# A minibinder against a DUF2155 domain-containing protein

A lone tryptophan sits in the binding site of this DUF2155 domain-containing protein from Paracoccaceae, among nonpolar side chains, arginine-bearing helices and loops with exposed backbone. The binder, a 69-residue minibinder, meets it with helix 2, helix 3 and a C-terminal tail. All structures and binding outcomes here are computed, not measured.

Target sequence: MSVRSLAARAAACALAGALWFVPIDSQAQGTVVVVRNDRGGLLAERMREVARLRAQDARVEIRGRVCLSSCTMFLGVENVCVEPDVTFGFHGPTSYGRPLAPERFEAWSRIMAAHYPDERLRDWFLETGRHRIRGYYRVSGEQLIRMGMPRC

Starting binder: MEETRRALRRVIEALRRNPDASGSLAVELAVGLNRLYSSPDSTDEDRRFAREKFEVALEALLRRGDARA

The two are predicted to dock like this:
Amino acid sequence: MSVRSLAARAAACALAGALWFVPIDSQAQGTVVVVRNDRGGLLAERMREVARLRAQDARVEIRGRVCLSSCTMFLGVENVCVEPDVTFGFHGPTSYGRPLAPERFEAWSRIMAAHYPDERLRDWFLETGRHRIRGYYRVSGEQLIRMGMPRC
Amino acid sequence: MEETRRALRRVIEALRRNPDASGSLAVELAVGLNRLYSSPDSTDEDRRFAREKFEVALEALLRRGDARA
Repeated sequence: MSVRSLAARAAACALAGALWFVPIDSQAQGTVVVVRNDRGGLLAERMREVARLRAQDARVEIRGRVCLSSCTMFLGVENVCVEPDVTFGFHGPTSYGRPLAPERFEAWSRIMAAHYPDERLRDWFLETGRHRIRGYYRVSGEQLIRMGMPRC
Repeated sequence: MEETRRALRRVIEALRRNPDASGSLAVELAVGLNRLYSSPDSTDEDRRFAREKFEVALEALLRRGDARA
């Protein structure tokens, strides 16, 4: 015959009152993600990660010492902030350190740039930033803030 | 931006008909969806459309190999 097992759940509902204090302290009720010292990685995986954060309306806080390579794509999350002392490192896409064929280099460069909210940053990346594939062009969080990025 | 959504739907349909076609269609889709998501002129419907279609662009891009940065 059927089962009856709902008696033990009542205690968990008593803590719902505490949740009513959280929205103001936790910056609205959304997800907050701290990106700290991210050094990049696979572009498709980063693109998926950014898409997930966008879908959650997450707040992304870019903090720490560095945000390198595909980390810079987090700038494309609507609710993003940066710390002024973070070093943002821009360079072009590669195949594990080796040059991509021209068609793929163009494609992935355009994908990266499309994540940058400022038109000047996008244009600079496509004209200049992507062409360093070893090492980085460094831009500070302070410089990005002067260009319009929210300060954390 | 109904006109933009219509154009992007046509790209999605072209990719669906020939998944191994031009990689430039996959790139145009990804770039267009990002622009639609980020534009201050976009409505909630535009942003929802972009969020829902990102996976189509990603799958098409991955057929041509991933990259690193």

Mutations are always in the binder, and each trial is compared with the baseline, the best design so far.

## The helix edges and the tail

Trial 1 combines E28L and A67M. E28 forms a salt bridge with target R110, while A67 rests against target L100 and W108 and pairs its backbone with L43. Following these mutations, predicted binding is reduced. L28 has no lasting contact, and although M67 touches more of the target, its neighbors D66 and A69 lose hydrogen bonds. Either the missing salt bridge or a crowded tail could be responsible.

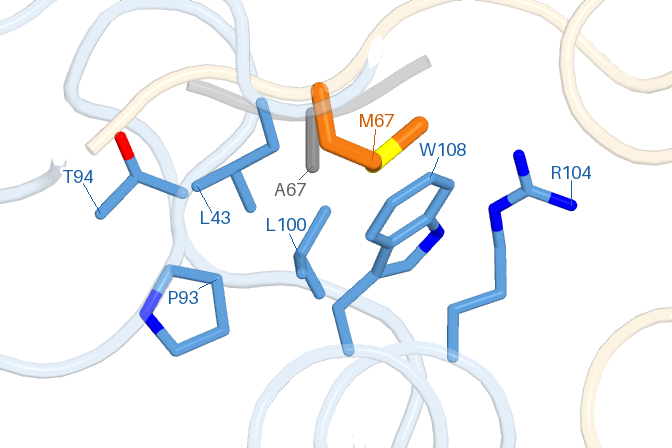
A67M among target L43, P93, T94, L100, R104 and W108, with the old side chain gray, the new one orange and target residues blue. These views use one predicted model apiece and draw its polar contacts as dashes; only those that persist from model to model count as bonds in the text.

Trial 2 makes R51L and E62's introduction, L62E. R51 touches target A55, and L62 touches target A44. The target is expected to be bound better than by the baseline. L51 lies against target R54 and A55, while E62 keeps the A44 contact and adds a salt bridge to target R48. Both changes plausibly suit an arginine-rich surface by making the binder less positive, and both carry forward.

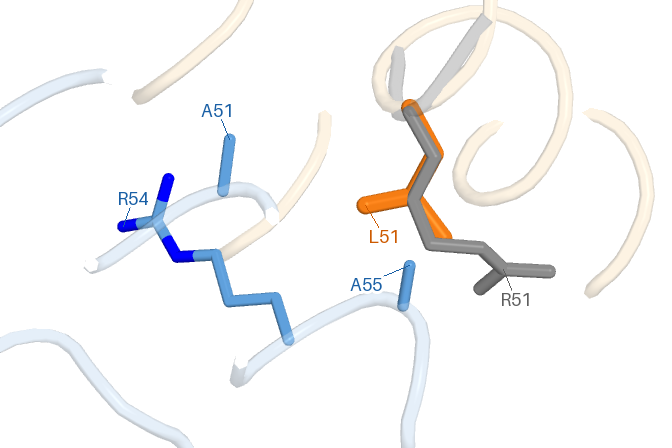
R51L beside target A51, R54 and A55.

Trial 3 is A69R. This terminal alanine nestles against target L43, S69 and M112, with backbone hydrogen bonds to G41 and S70. The prediction is strongly unfavorable. R69 finds no stable partner, and binder D66 and A67 lose backbone hydrogen bonds too. Arginine is probably too large for the recess.

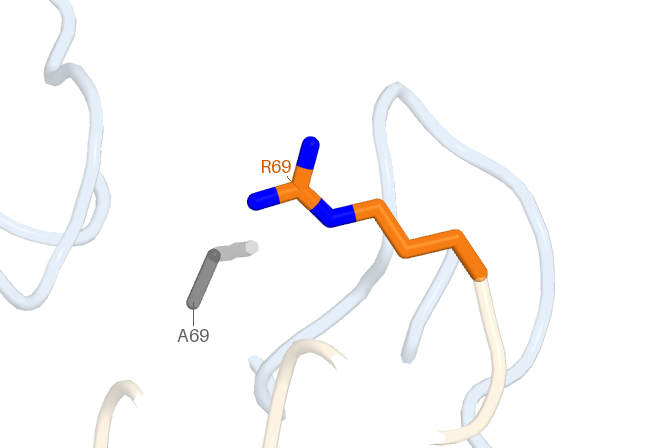
A69R, with the old binder laid onto the new pose and no target residue close enough to draw.

## The tryptophan patch and nearby loops

Trial 4 pairs L61Y with R68E. L61 sits on target M47, W108 and I111; R68 lies along target G41, L42 and Y96 and pairs its backbone with T94. The pair is predicted to be highly detrimental to binding. Y61 loses target M47, E68 loses G41, and helix 3 gives up its contacts with target A44. The larger ring may displace the helix, though the charge reversal could also matter.

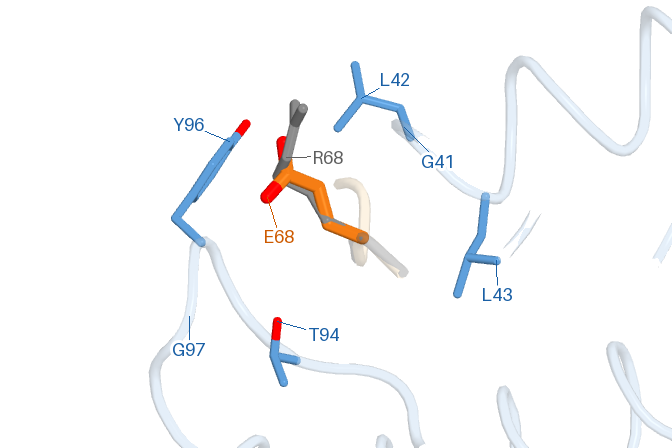
R68E near target G41, L42, L43, T94, Y96 and G97.

Trial 5 introduces A30K and L61D. A30 touches target I111, part of the nonpolar patch under binder L61. Following these mutations, modelled binding is sharply reduced. No reliable bound arrangement emerges, possibly because burying either charge on this patch is costly.

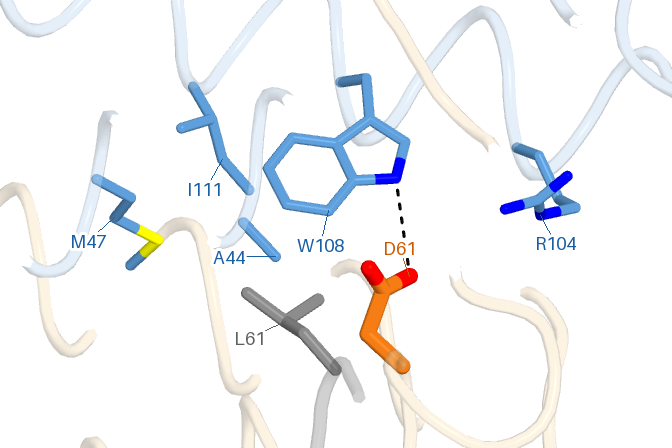
L61D with target A44, M47, R104, W108 and I111.

Trial 6 makes R64A and A69N. R64 only grazes target E103 and R104, while A69 occupies the recess by target L43 and M112. The target is expected to be bound less well than by the baseline. A64 makes no persistent contact, and N69 trades the recess for a hydrogen bond to target S95, probably a poor exchange. Binder L61 also loses target W108.

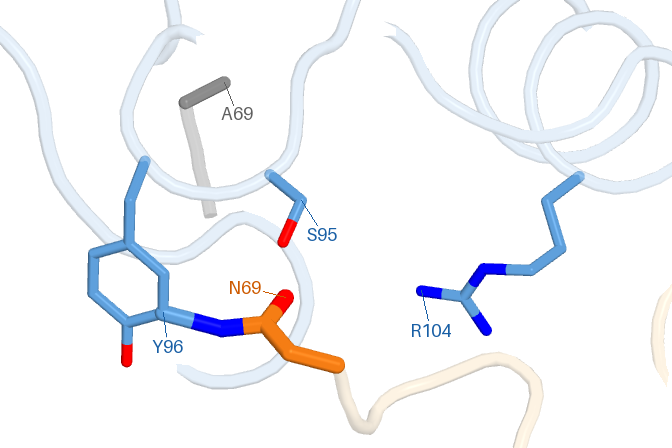
A69N near target S95, Y96 and R104, with the old binder laid onto the new pose.

Trial 7 combines L61Y with R68I, replacing the leucine on the target's W108 patch and the arginine along its G41, L42 and Y96. The computed effect is strongly unfavorable. Y61 again lacks target M47, helix 3 again loses A44, and I68 only brushes the loops. The repeated pattern casts suspicion on tyrosine without isolating it.

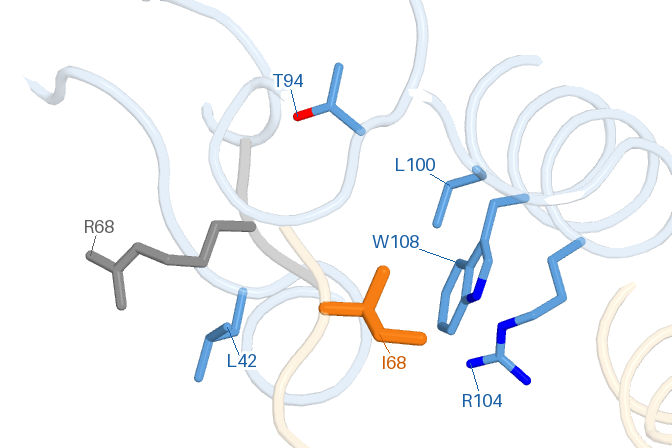
R68I near target L42, T94, L100, R104 and W108, with the old binder laid onto the new pose.

Trial 8 tests A69N alone, at the residue that hydrogen-bonds to target G41 and S70. It is predicted to be detrimental relative to the baseline. N69 skims the loops without those bonds, and binder A67 loses target L100. Even a modestly larger, polar side chain seems to fit the recess poorly.

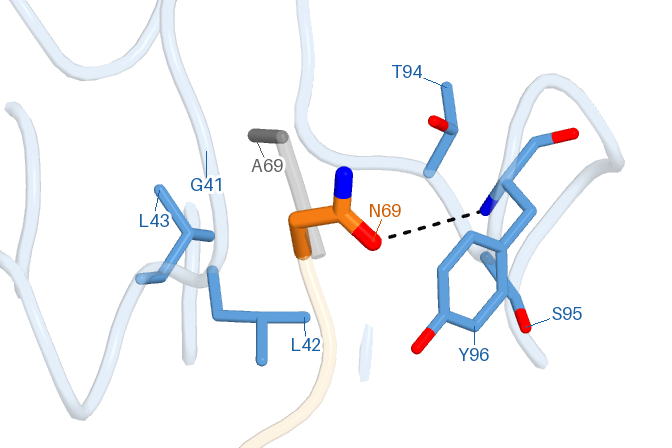
A69N near target G41, L42, L43, T94, S95 and Y96, with the old binder laid onto the new pose.

## The arginine-bearing helix

Trial 9 is E55M, at a glutamate that forms a salt bridge with target R48. Following the mutation, predicted binding is reduced. M55 holds no steady contact, which suggests that the charge pair matters even with binder E62 available to the same arginine.

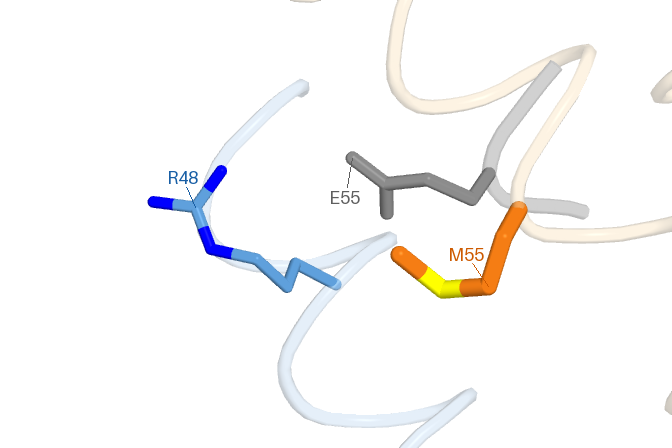
E55M beside target R48.

Trial 10 makes E62I and A67G. E62 contacts target A44 and R48, and A67 rests on target L100 and W108. The target is expected to be bound far worse than by the baseline. The binder cannot be placed with confidence. Losing a salt bridge and making the tail more flexible could each contribute.

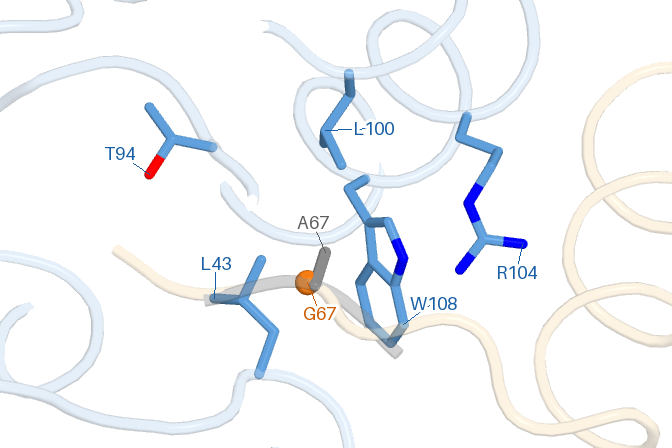
A67G with target L43, T94, L100, R104 and W108.

Trial 11 pairs F54Y with L61A. F54 touches target A51, and L61 covers target M47, W108 and I111. The prediction is unfavorable. Y54 keeps its contact and adds a hydrogen bond to target R54, but A61 falls short of the patch. The new bond apparently does not repay the lost nonpolar packing.

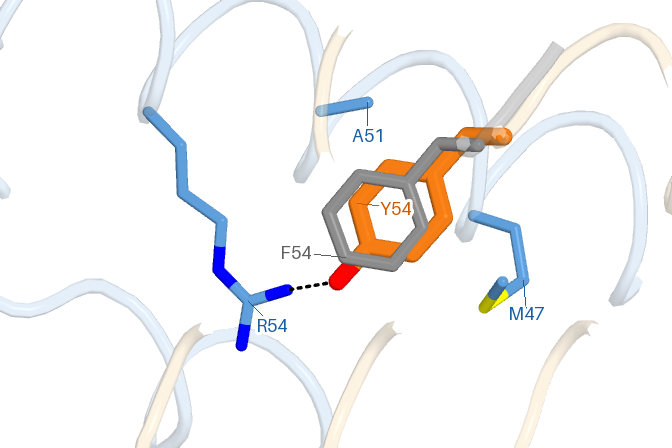
F54Y beside target M47, A51 and R54.

Trial 12 is Y37R, at a tyrosine lying against target R54. It is predicted to be highly detrimental. No dependable pose remains to inspect, but replacing an aromatic ring with a positive charge beside an arginine plausibly causes repulsion.

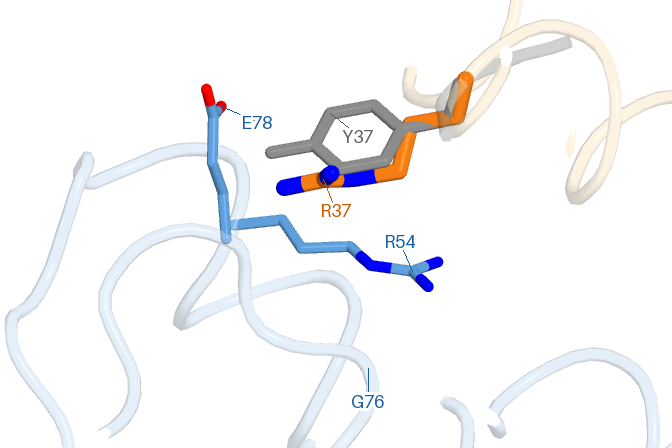
Y37R near target R54, G76 and E78, with the variant laid onto the earlier design's pose.

## Around target W108 and R110

Trial 13 combines E28Q and L61K. E28 pairs with target R110, and L61 sits on the target's W108 patch. Following these mutations, modelled binding is greatly reduced. The binder's placement becomes uncertain, perhaps because glutamine cannot form the salt bridge and lysine brings charge onto a nonpolar surface.

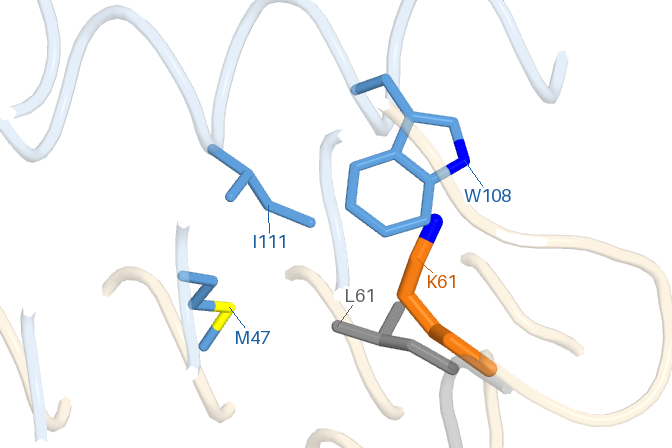
L61K near target M47, W108 and I111, with the variant laid onto the earlier design's pose.

Trial 14 is A67W, where a methyl group fits against target L100 and W108. The target is expected to be bound much less well than by the baseline. No convincing complex forms, probably because an indole cannot fit while the tail's backbone stays paired with target L43.

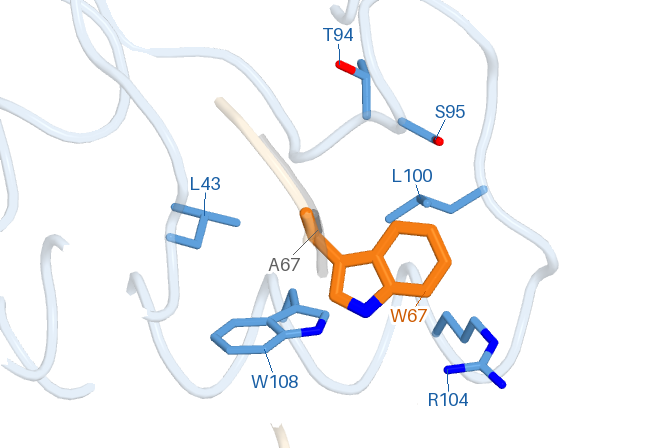
A67W among target L43, T94, S95, L100, R104 and W108.

Trial 15 tests L61G alone, removing the side chain that meets target M47, W108 and I111. The computed effect is strongly unfavorable. The pose is unresolved, but this single change shows that the position matters. Glycine likely both uncovers the patch and weakens helix 3.

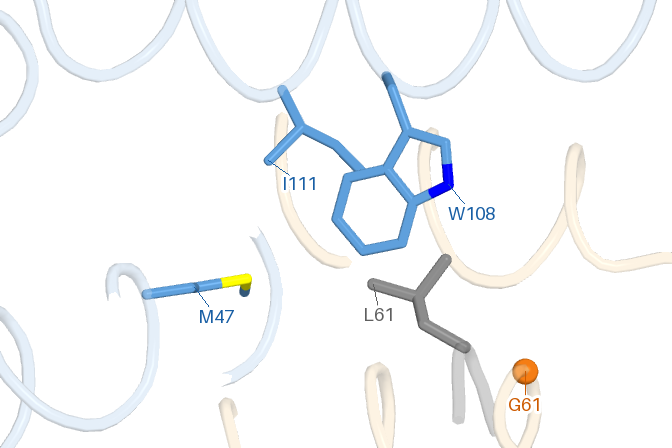
L61G near target M47, W108 and I111, with the variant laid onto the earlier design's pose.

Trial 16 makes E28A and L61Y, again changing the partners of target R110 and the W108 patch. The pair is predicted to be highly detrimental. There are no trustworthy contacts to read. Tyrosine at 61 fares badly with three different companions, suggesting that shape matters here as well as nonpolar character.

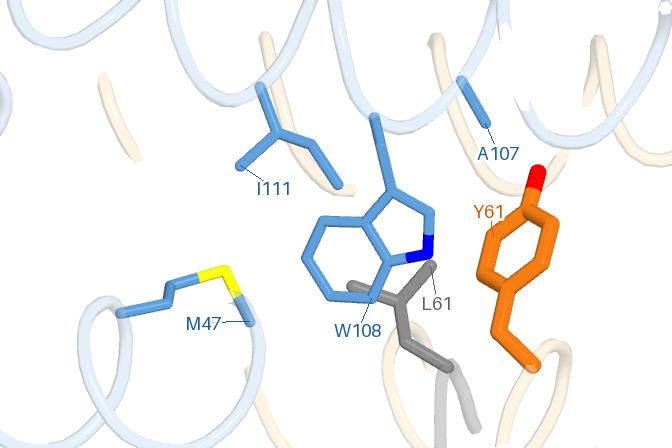
L61Y with target M47, A107, W108 and I111.

## The base of the tail and helix 2

Trial 17 is D66N. D66 touches target L42 and hydrogen-bonds through its backbone to target R104. Following the mutation, predicted binding is greatly enhanced. N66 keeps both contacts and engages target A44, including a hydrogen bond to its backbone, as D66 does in the starting design. Binder N34 and S38 gain hydrogen bonds to target A114 and R54 respectively, although binder E62 now lies near the like-charged target E45. A neutral amide may be easier to bury here than a carboxylate. D66N joins the baseline.

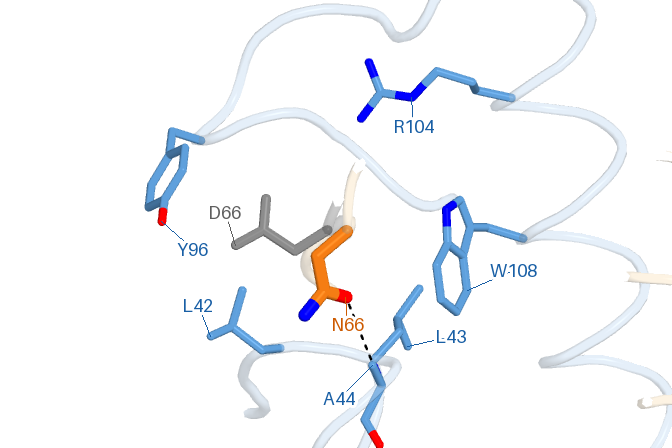
D66N among target L42, L43, A44, Y96, R104 and W108.

Trial 18 combines S38R and F54L. S38 hydrogen-bonds to target R54 and E78, and F54 touches target A51. The target is expected to be bound better than by the baseline. R38 reaches target P117 and the backbone of A114, while L54 meets target M47, which binder L61 relinquishes. These contacts may outweigh the closeness of R38 to target R54 and R122, but neither mutation can be credited alone. Both carry forward.

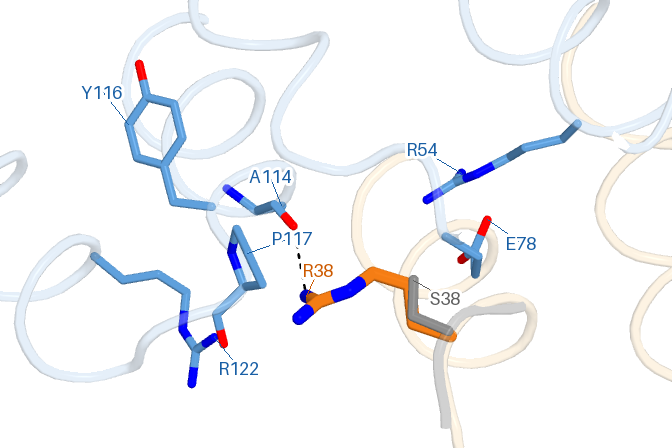
S38R with target R54, E78, A114, Y116, P117 and R122.

Trial 19 makes V27T and N34T. V27 rests on target A107 and R110, and N34 hydrogen-bonds to target R54 and the backbone of A114. The prediction is strongly unfavorable. The binder has no well-defined placement. Threonine may be too polar at 27, too short to bridge both partners at 34, or both.

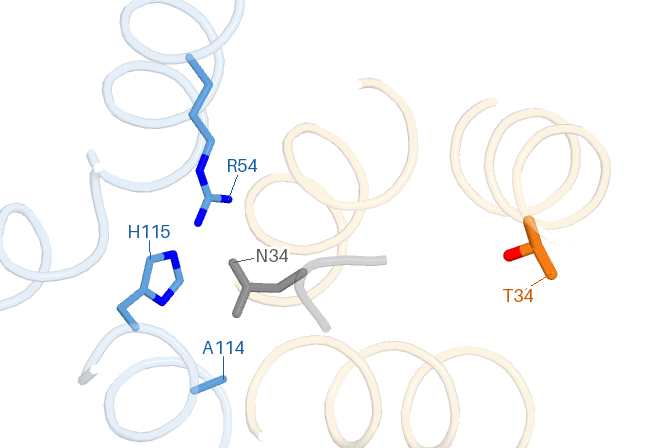
N34T near target R54, A114 and H115, with the variant laid onto the earlier design's pose.

## The whole interface

The best design is that of trial 18, carrying S38R, R51L, F54L, L62E and D66N. It is predicted to bind far better than the start, with a confidently modelled interface.

Final binder: MEETRRALRRVIEALRRNPDASGSLAVELAVGLNRLYRSPDSTDEDRRFALEKLEVALEALERRGNARA

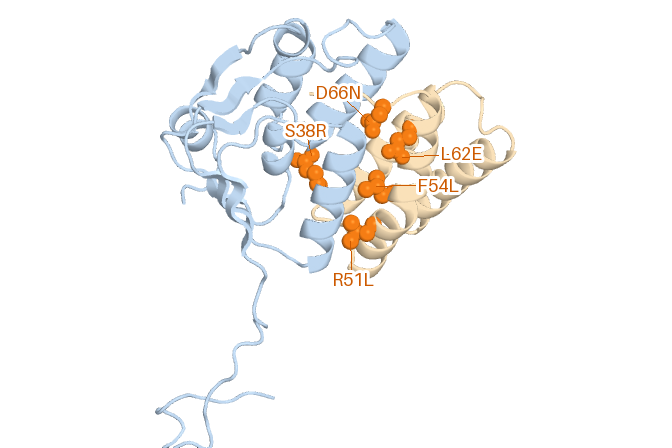
The final complex, with the target pale blue, the binder pale orange and side chains that differ from the start as orange spheres.

The predictions favor a tail that pairs its backbone with target G41, L43, S70 and T94, with small alanines at binder positions 67 and 69 and asparagine rather than aspartate at 66. On helix 3, they favor leucine at 61 over target W108 and I111, and glutamate at 55 facing target R48. On helix 2, they favor tyrosine at 37 against target R54.

Support for binder V27, E28, N34, R38, L51, L54, E62 and R68 is less direct, since these change only in pairs. They supply nonpolar packing, hydrogen bonds and acidic partners for the target's arginines. The predictions argue against larger side chains at 67 or 69, arginine at 37, loss of the acid at 55, and glycine at 61, where alanine, tyrosine and charged residues are probably also best avoided.